# Side-chain swaps in an antibody against rice ORR12

The target is the two-component response regulator ORR12 from rice (Oryza sativa subsp. japonica), and the sequence used may represent one domain of it.

Target sequence: MSSPHVLVVDDTLVDRHVVSMALMRHNVRVTAVESVMQALMFLDSEHDVNMIVSDYCMPDMTGYDLLMEVKKSPKLAHLPVVIASSDNIPERIRKCLDGGAKDYILKPVKIVDLPRILNYI

The site spans helices, strands and loops, with exposed hydrophobic side chains beside an acidic stretch. The binder is an antibody Fv, numbered sequentially along each chain. All structures and changes in binding here are computed, not measured.

Starting binder: VH: QVQLVQSGAEVKKPGASVKVSCKASGYIFNDYGLHWVRQAPGQGLEWMGRITINYGPTKYAPRLQDRVTMTRDTSTSTVYMELSSLRSEDTAVYYCARLAYIGRSYWGQGTTVTVSS VL: DVVMTQSPLSLPVTLGQPASISCKSSQSFDDFVSIVQLNWFQQRPGQSPRRLIYEVSKRVSGVPDRFSGSGSGTDFTLKISRVEAEDVGVYYCMQQGRSTVTFGQGTRLEIK

Structure prediction before any mutation:
């Protein structure tokens, strides 16, 4: 039985590493990519991802765009998506949650946030 | 059960184009992207690119991106690779492949393209 | 683009003896927070390639346990503990952890 696998999507190296290191402390396997495009290419192949944790603001496509692609796909729609963003904007939070995101978490993602995030798996 | 069946051998002159087909069966075509990989005689494998079916853009190897186009026809579960401005160096066996990040890979039988003057 | 460099390019081996193939990448996969997408493929004479190893060290189902992969950073190794006649062919490392995919040049394994 392998540990859970989380796809981390964030164009910012430091933020990507902070989230990934936090997940690894909970024995989570991590695949870290820097764009929505890379995430979609990864998900378009055979994989064993159990959850996606994505930044919102990224070049070309947002975490919301990723969320929409995941939820419209019969293959992927079951995957929980958590948005991690530095922006506390009520309309953006509502949009993501209404779109099917399991949660919207303000960066930096803290060790105390991990049980809540992983409970969505 | 997964099968990738490619079109037959082609002989082309320099400057022409070639279009190779790859028909998929044994799985839901829209679930997975396909790659193209070629192998010149006596040489190693060269990745040409991948086409996504539902998600994300097609990605080409930088060395070939000006000459290669990959397309799909979902009604026939077929992917196409077209290589233009052919040179003798493009003589190779061309494979389509379903390359996963985990588990086994699936490859077509290969299509020999010969470019000769 | 990430260049994958294999050594040796030609590997004659006596039946039943071990074999080892090195693969070095031009860029480090040392981010330590992401699964390394390093693969090994085998191409037997006259056949299409097949994957043997994914994620550096995980064997594809049905691949004999005499094949093993290891490595980190820029240095990766495929080992065959006891070479058999059916192992004749060309072996390729391949990375798919960047936006493009690249193969090593290949290592031709022959029985001497």
């Amino acid at each position: 039985m392998s540990s859970p696998h989380v796809l981390v999507v964030d164009d910012t190296l430091v933020d990507r590493h902070v989230v990934s290191m936090a997940l690894m402390r909970h024995n989570v396997r991590v695949t870290a990519v820097e764009s929505v495009m890379q995430a979609l290419m990864f998900l378009d192949s055979e994989h064993d991802v159990n959850m996606i944790v994505s930044d919102y603001c990224m070049p070309d496509m947002t975490g919301y765009d990723l969320l929409m692609e995941v939820k419209k796909s019969p293959k992927l729609a079951h995957l929980p998506v958590v948005i991690a963003s530095s922006d506390n904007i009520p309309e953006r939070i509502r949009k993501c949650l209404d779109g099917g995101a399991k949660d919207y978490i303000l960066k930096p993602v803290k060790i105390v946030d991990l049980p809540r995030i992983l409970n969505y798996i | 059960q997964v099968q990738l069946v490619q079109s037959g051998a082609e002989v082309k002159k320099p400057g022409a184009s070639v279009k190779v087909s790859c028909k998929a069966s044994g799985y839901i075509f829209n679930d997975y992207g396909l790659h193209w990989v070629r192998q010149a005689p006596g040489q190693g494998l060269e990745w040409m690119g991948r086409i996504t079916i539902n998600y994300g853009p097609t990605k080409y190897a930088p060395r070939l991106q000006d000459r290669v186009t990959m397309t799909r026809d979902t009604s026939t579960s077929t992917v196409y690779m077209e290589l233009s401005s052919l040179r003798s160096e493009d003589t190779a066996v061309y494979y389509c492949a379903r390359l996963a990040y985990i588990g086994r890979s699936y490859w077509g039988q290969g299509t020999t393209v010969t470019v000769s003057s | 683009d990430v260049v994958m460099t294999q050594s040796p390019l030609s590997l004659p081996v006596t039946l039943g003896q071990p074999a080892s193939i090195s693969c070095k990448s031009s860029q480090s996969f040392d981010d330590f927070v992401s699964i390394v997408q390093l693969n090994w493929f085998q191409q037997r004479p006259g056949q299409s390639p097949r994957r043997l190893i994914y994620e550096v060290s995980k064997r594809v189902s049905g691949v004999p346990d005499r094949f093993s992969g290891s490595g980190s950073g820029t240095d990766f190794t495929l080992k065959i503990s006891r070479v058999e006649a059916e192992d004749v062919g060309v072996y390729y490392c391949m990375q798919q952890g960047r936006s493009t995919v690249t193969f090593g040049q290949g290592t031709r394994l022959e029985i001497k």

At the start, the heavy chain covers the target's hydrophobic Met37, Leu40, Met41 and Phe42 and its acidic Asp44 and Glu46. The light chain meets the target helix around His17 and the strand around Val30. Each step is made on, and compared with, the best design so far, called the template.

## Step 1: heavy-chain Ile101 and Tyr102

The binder carrying isoleucine in place of heavy-chain Tyr101 and tyrosine in place of heavy-chain Ile102 is predicted to fall far short of the template. In the original CDR-H3, the tyrosine rests against target Phe42 and Ser45 and bonds backbone to backbone with Glu46, while the isoleucine lies along Glu46, His47 and Asp48. The variant cannot be placed reliably, so its contacts offer no explanation. Neither swap is kept.

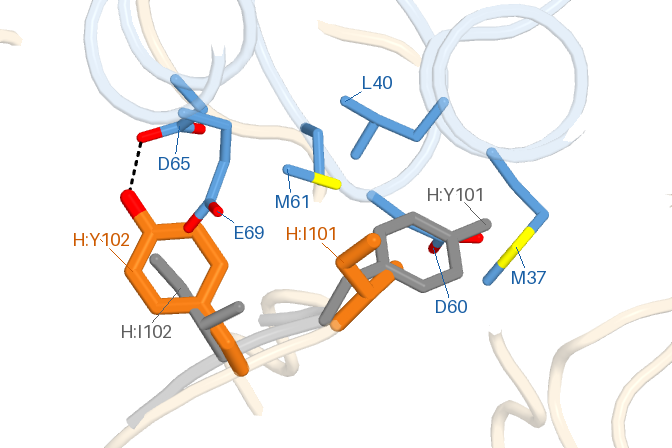
Heavy-chain Ile101 and Tyr102 (orange) and the old side chains (gray, from the old binder laid onto the new pose), with target residues including Met37, Leu40 and Glu69 (blue). Each close-up shows one of several predicted models, with close polar atoms joined by dashes; the description keeps to bonds found in a majority of the models.

## Step 2: heavy-chain Phe55 and Leu57

The sequence containing phenylalanine in place of heavy-chain Tyr55 and leucine in place of heavy-chain Pro57 binds far more tightly in the model. Without its hydroxyl, the CDR-H2 ring loses a hydrogen bond to target Ser73, stays on Leu40 and Asp44, and trades Leu76 for Glu69. The leucine reaches target Leu40 as well as Met37. Heavy-chain Asn54 takes over the Ser73 bond, and heavy-chain Arg50 exchanges its salt bridge with target Asp44 for a hydrogen bond to Ser45. Better coverage of the hydrophobic helix may explain the pair's gain. This becomes the template.

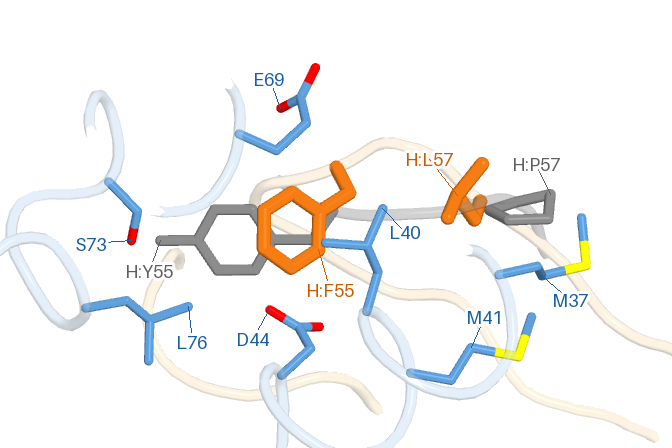
Heavy-chain Phe55 and Leu57 in place of tyrosine and proline, with target Met37, Leu40, Asp44, Glu69 and Ser73.

## Step 3: heavy-chain Phe101 and Arg102

According to the prediction, phenylalanine in place of heavy-chain Tyr101 and arginine in place of heavy-chain Ile102 make the binder far worse at holding the target. The old pair sits on target Phe42 and the Ser45 to Asp48 loop, whereas the new pair has no trustworthy placement. Phenylalanine preserves the ring, so suspicion falls on losing the isoleucine, though that swap is not tested alone. The template stands.

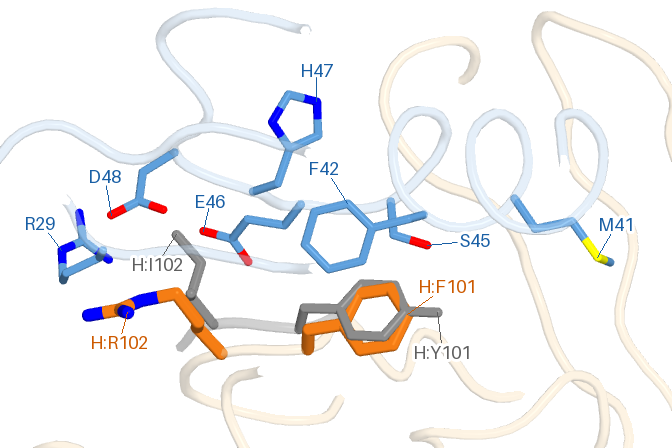
Heavy-chain Phe101 and Arg102 in place of tyrosine and isoleucine, with target Phe42, Glu46, His47 and Asp48.

## Step 4: light-chain Ser58

Predicted affinity goes down with serine in place of light-chain Lys58. The CDR-L2 lysine sits near the similarly charged target Arg29, and serine makes no lasting contact. Removing a repulsion would ordinarily help, so the local chemistry does not explain the result. Among shifts elsewhere, heavy-chain Phe55 leaves target Glu69. The lysine stays.

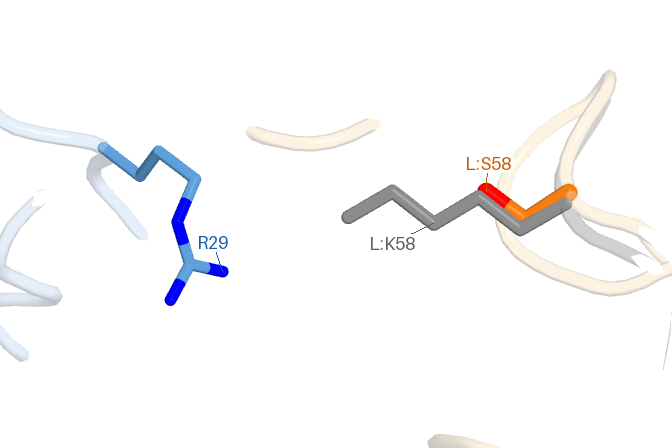
Serine in place of light-chain Lys58, with target Arg29.

## Step 5: light-chain Gly32

Glycine in place of light-chain Phe32 seems to do little to predicted binding. The CDR-L1 ring lies against target His17, while glycine only grazes Met24. The backbone of light-chain Asp31 gains a hydrogen bond to His17, but heavy-chain Gly33 and Asn54 lose bonds to target Asp44 and Ser73, respectively. These changes may cancel, and the swap is set aside.

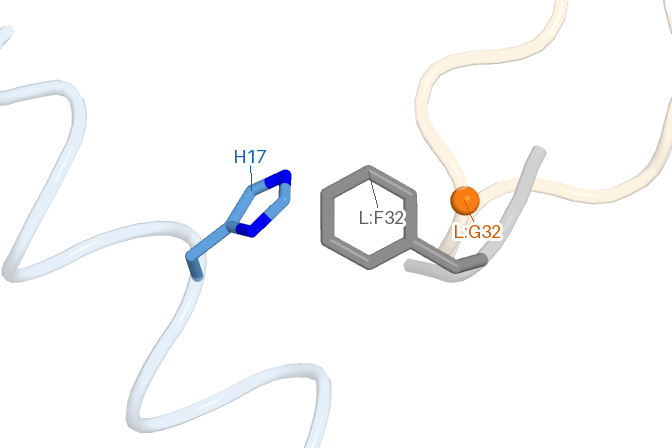
Glycine in place of light-chain Phe32, with target His17.

## Step 6: heavy-chain Ser52 and Phe54, light-chain Pro98

With serine in place of heavy-chain Thr52, phenylalanine in place of heavy-chain Asn54 and proline in place of light-chain Arg98, the binder outperforms the template in modelled binding. Serine gives up threonine's contact with target Met41 but hydrogen-bonds to Asp44. Phenylalanine replaces a hydrogen bond to target Ser73 with a broad contact across Lys72, Ser73 and Pro74. In CDR-L3, where arginine has no steady partner, proline meets target Val33 and Gln38 and makes a backbone bond with Phe42. Any of these could contribute, and all three swaps carry forward.

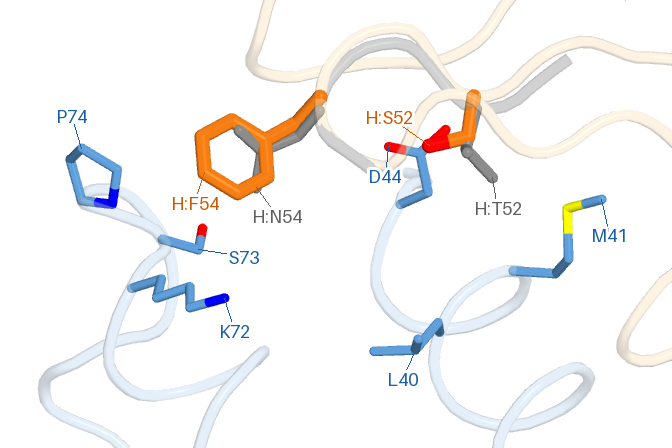
Heavy-chain Phe54 and Ser52 in place of asparagine and threonine, with target Asp44, Lys72, Ser73 and Pro74.

## Step 7: light-chain Gly32 on the updated template

The sequence containing glycine in place of light-chain Phe32 is now predicted to bind slightly more tightly. The ring's contact with target His17 again disappears, but light-chain Val33 settles onto His17, Ser20 and Met24, while light-chain Ser34 releases target Met24 and Val30. Glycine's flexibility may let its neighbour fit the helix, a small benefit that apparently depends on the surrounding sequence. The swap joins the template.

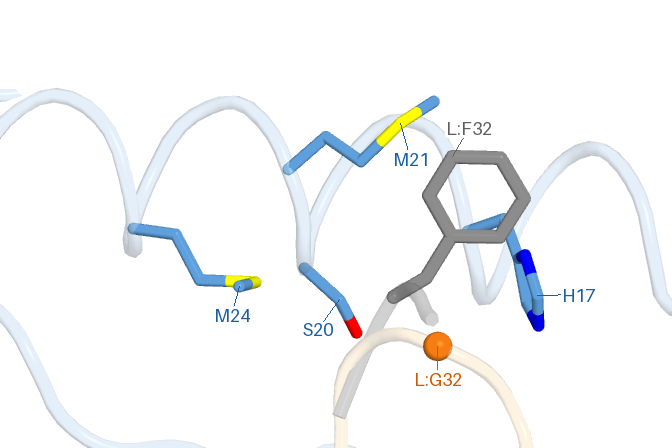
Glycine in place of light-chain Phe32, with target His17, Ser20, Met21 and Met24.

## Step 8: heavy-chain Tyr50 and Ser100, light-chain Leu98

By prediction, tyrosine in place of heavy-chain Arg50, serine in place of heavy-chain Ala100 and leucine in place of light-chain Pro98 weaken the binder's hold. Tyrosine hydrogen-bonds to target Asp44, whereas arginine bonds to the Met41 backbone. Serine touches target Glu46 as alanine does. Leucine retains proline's partners but lacks the backbone bond to target Phe42. Losing these bonds, or a positive charge near an acidic surface, may be the cost. None is kept.

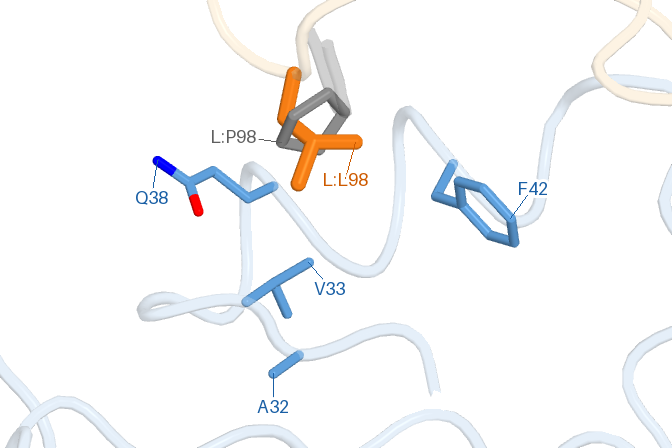
Leucine in place of light-chain Pro98, with target Val33, Gln38 and Phe42.

## Step 9: light-chain Val34

Predicted affinity stays about the same with valine in place of light-chain Ser34. A hydrogen bond to the backbone of target Ala32 gives way to nonpolar contact with Val30, apparently an even exchange. The template keeps serine.

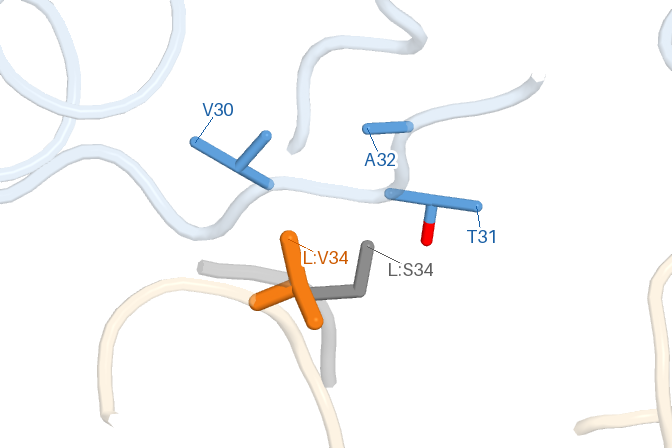
Valine in place of light-chain Ser34, with target Val30, Thr31 and Ala32.

## Step 10: heavy-chain Trp55 and Trp57, light-chain Trp35

Tryptophan in place of each of heavy-chain Phe55, heavy-chain Leu57 and light-chain Ile35 seems to hurt predicted binding badly. Heavy-chain Trp55 adds a hydrogen bond to target Glu69, and heavy-chain Trp57 trades target Met41 for Met61. Light-chain Trp35 lies on target Val30 and Thr31, losing isoleucine's contacts with His5 and Arg29 and its backbone bond to Val30. Heavy-chain Phe54 and Ile102 also lose contacts, suggesting that the combined bulk unsettles the fit. All three are dropped.

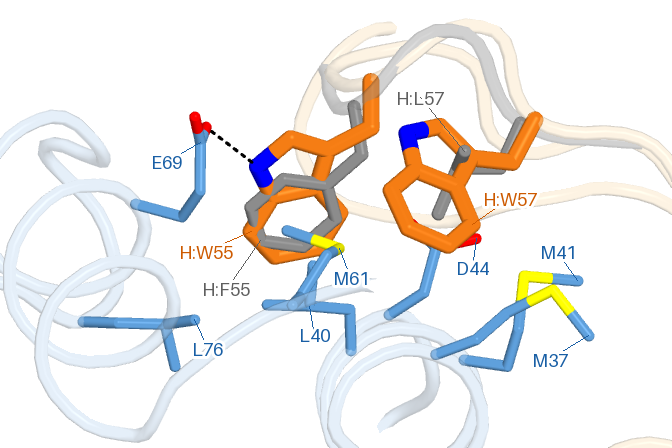
Tryptophans in place of heavy-chain Phe55 and Leu57, with target Met37, Leu40, Met41, Met61 and Glu69.

## Step 11: heavy-chain Arg54 and Gly100, light-chain Thr34

The binder carrying arginine in place of heavy-chain Phe54, glycine in place of heavy-chain Ala100 and threonine in place of light-chain Ser34 roughly matches the template in computed binding. Arginine hydrogen-bonds to target Ser73 but gives up Lys72 and Pro74. Glycine largely withdraws from target Glu46, and threonine keeps the Ala32 bond while adding contact with Thr31. Gains may offset losses, and the template is unchanged.

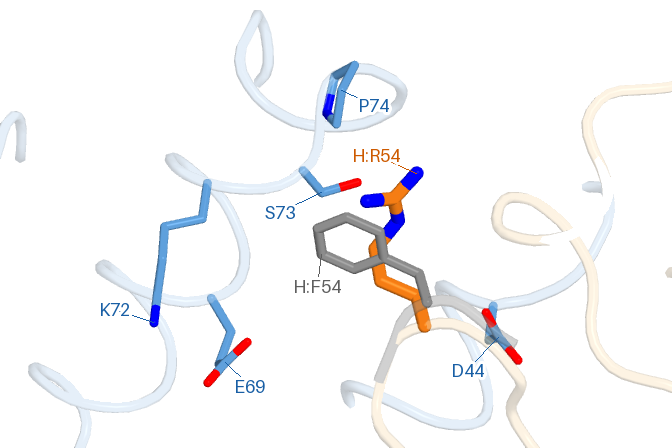
Arginine in place of heavy-chain Phe54, with target Lys72, Ser73 and Pro74.

## Step 12: heavy-chain Gly100, light-chain Leu99

The sequence containing glycine in place of heavy-chain Ala100 and leucine in place of light-chain Ser99 is expected to bind slightly more tightly. Serine reaches only target Met41, while leucine spreads across Met37, Gln38 and Met41. Glycine reduces alanine's contact with target Glu46 to a light touch, and light-chain Pro98 loses its backbone bond to Phe42. Leucine's fit to the methionine-rich helix is a plausible cause, though it is not isolated. Both swaps enter the template.

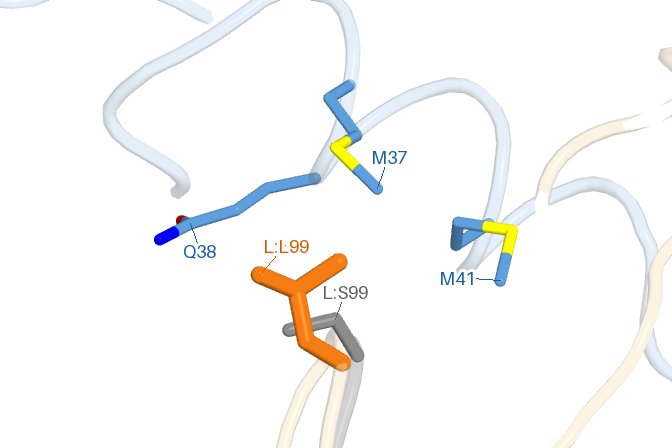
Leucine in place of light-chain Ser99, with target Met37, Gln38 and Met41.

## Step 13: heavy-chain Ile58, light-chain Thr34

According to the prediction, isoleucine in place of heavy-chain Thr58 and threonine in place of light-chain Ser34 leave the binder's hold much as it is. Heavy-chain position 58 only skims target Met37 and Met41 with either residue, so added hydrophobicity probably has little to act on. The new threonine again preserves the bond to target Ala32 and adds Thr31. Neither swap is retained.

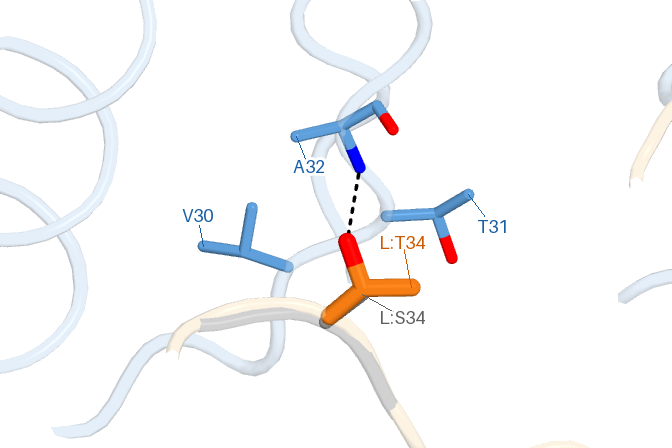
Threonine in place of light-chain Ser34, with target Val30, Thr31 and Ala32.

## Step 14: light-chain Gln35

Predicted affinity holds about level with glutamine in place of light-chain Ile35. Both residues lie against target His5 and Arg29 and bond backbone to backbone with Val30, which suggests that a hydrophobic side chain is not required here. Isoleucine stays.

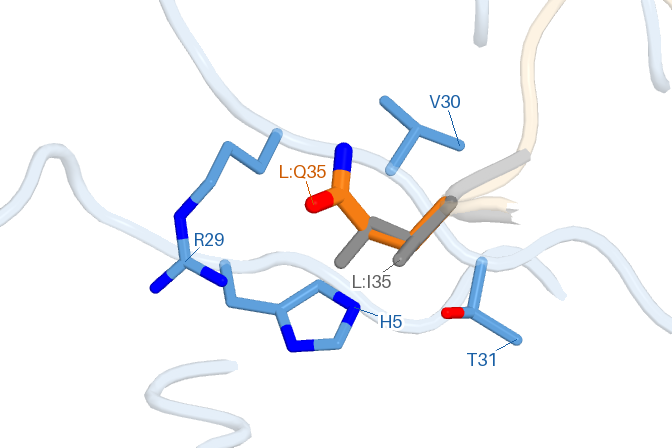
Glutamine in place of light-chain Ile35, with target His5, Arg29 and Val30.

## Step 15: heavy-chain Asn101, light-chain Ile33 and Pro35

Asparagine in place of heavy-chain Tyr101, isoleucine in place of light-chain Val33 and proline in place of light-chain Ile35 seem to have no net effect on modelled binding. Asparagine keeps tyrosine's contact with target Phe42 and its backbone pairing with Glu46, and adds hydrogen bonds to both backbones. Isoleucine extends valine's reach to target Met21, Val30 and Ala32. Proline, which has no backbone NH, loses the Val30 bond and most contact with that strand. The other swaps may compensate. The template stands.

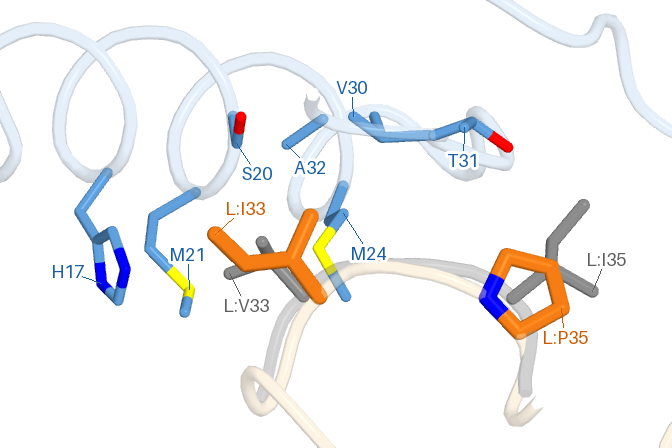
Light-chain Ile33 and Pro35 in place of valine and isoleucine, with target His17, Met21, Met24, Val30 and Ala32.

## Step 16: heavy-chain Thr33 and Lys52

With threonine in place of heavy-chain Gly33 and lysine in place of heavy-chain Ser52, the binder underperforms the template by a wide margin in predicted binding. Threonine preserves glycine's backbone pairing with target Asp44. Lysine replaces serine's hydrogen bond to Asp44 with a salt bridge and reaches Leu40 and Met41. However, heavy-chain Phe55 loses target Leu40 and Asp44, and heavy-chain Phe54 loses Lys72. The larger residues probably crowd these rings away. Neither is kept.

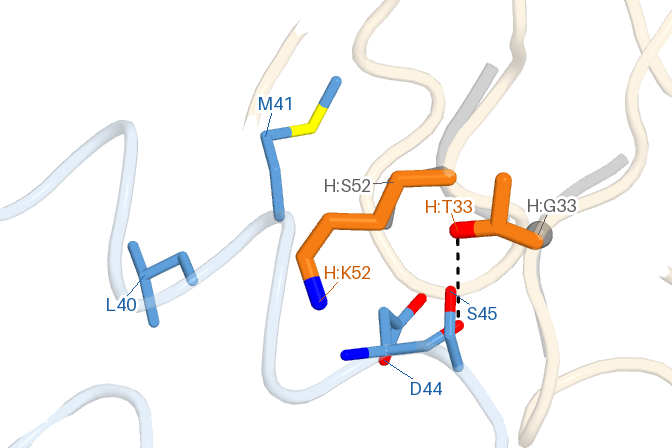
Heavy-chain Lys52 and Thr33 in place of serine and glycine, with target Leu40, Met41, Asp44 and Ser45.

## The resulting design

The best design is the template from step 12, predicted to bind far better than the start, with a confidently modelled interface. It carries heavy-chain Ser52, Phe54, Phe55, Leu57 and Gly100, and light-chain Gly32, Pro98 and Leu99.

Final binder: VH: QVQLVQSGAEVKKPGASVKVSCKASGYIFNDYGLHWVRQAPGQGLEWMGRISIFFGLTKYAPRLQDRVTMTRDTSTSTVYMELSSLRSEDTAVYYCARLGYIGRSYWGQGTTVTVSS VL: DVVMTQSPLSLPVTLGQPASISCKSSQSFDDGVSIVQLNWFQQRPGQSPRRLIYEVSKRVSGVPDRFSGSGSGTDFTLKISRVEAEDVGVYYCMQQGPLTVTFGQGTRLEIK

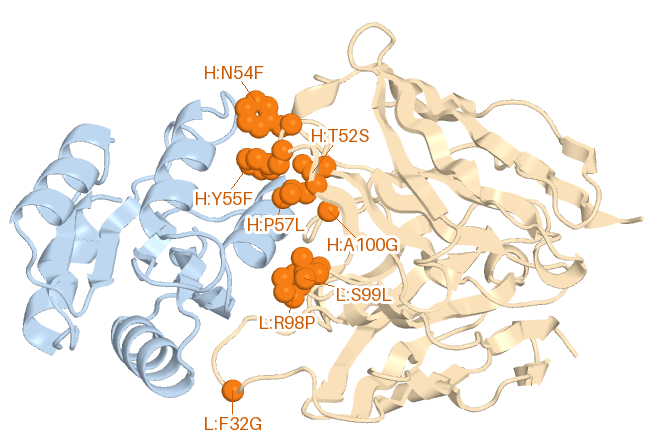
The whole final complex, with the target pale blue, the binder pale orange and side chains that differ from the start as orange spheres.

## What this target wants

The predictions favor moderately sized hydrophobic side chains over the target helix bearing Met37, Leu40 and Met41. Heavy-chain Phe55 and Leu57 together give the largest gain, and light-chain Pro98 and Leu99 extend the coverage. Around target Asp44, the favored arrangement is small residues at heavy-chain 33 and 52, with heavy-chain Arg50 nearby. Heavy-chain Phe54 covers target Lys72 to Pro74, although arginine is tolerated there alongside other swaps.

At the target's Glu46 loop, the favored designs retain a salt bridge from heavy-chain Arg98, backbone pairing from heavy-chain 101 and isoleucine at heavy-chain 102. Asparagine can stand in for heavy-chain Tyr101 in one combination, whereas both variants that also replace Ile102 fare far worse. In CDR-L1, light-chain Gly32 beside an aliphatic residue at 33 is mildly favored, and light-chain 34 and 35 accept several side chains.

The predictions argue against enlarging heavy-chain 33 and 52 together, loading the interface with tryptophans, or replacing heavy-chain 101 and 102 together. They also disfavor serine in place of light-chain Lys58, despite the nearby target Arg29. Adding a salt bridge or removing a like charge does not guarantee better predicted binding, so each swap is best judged together with what its neighbours lose.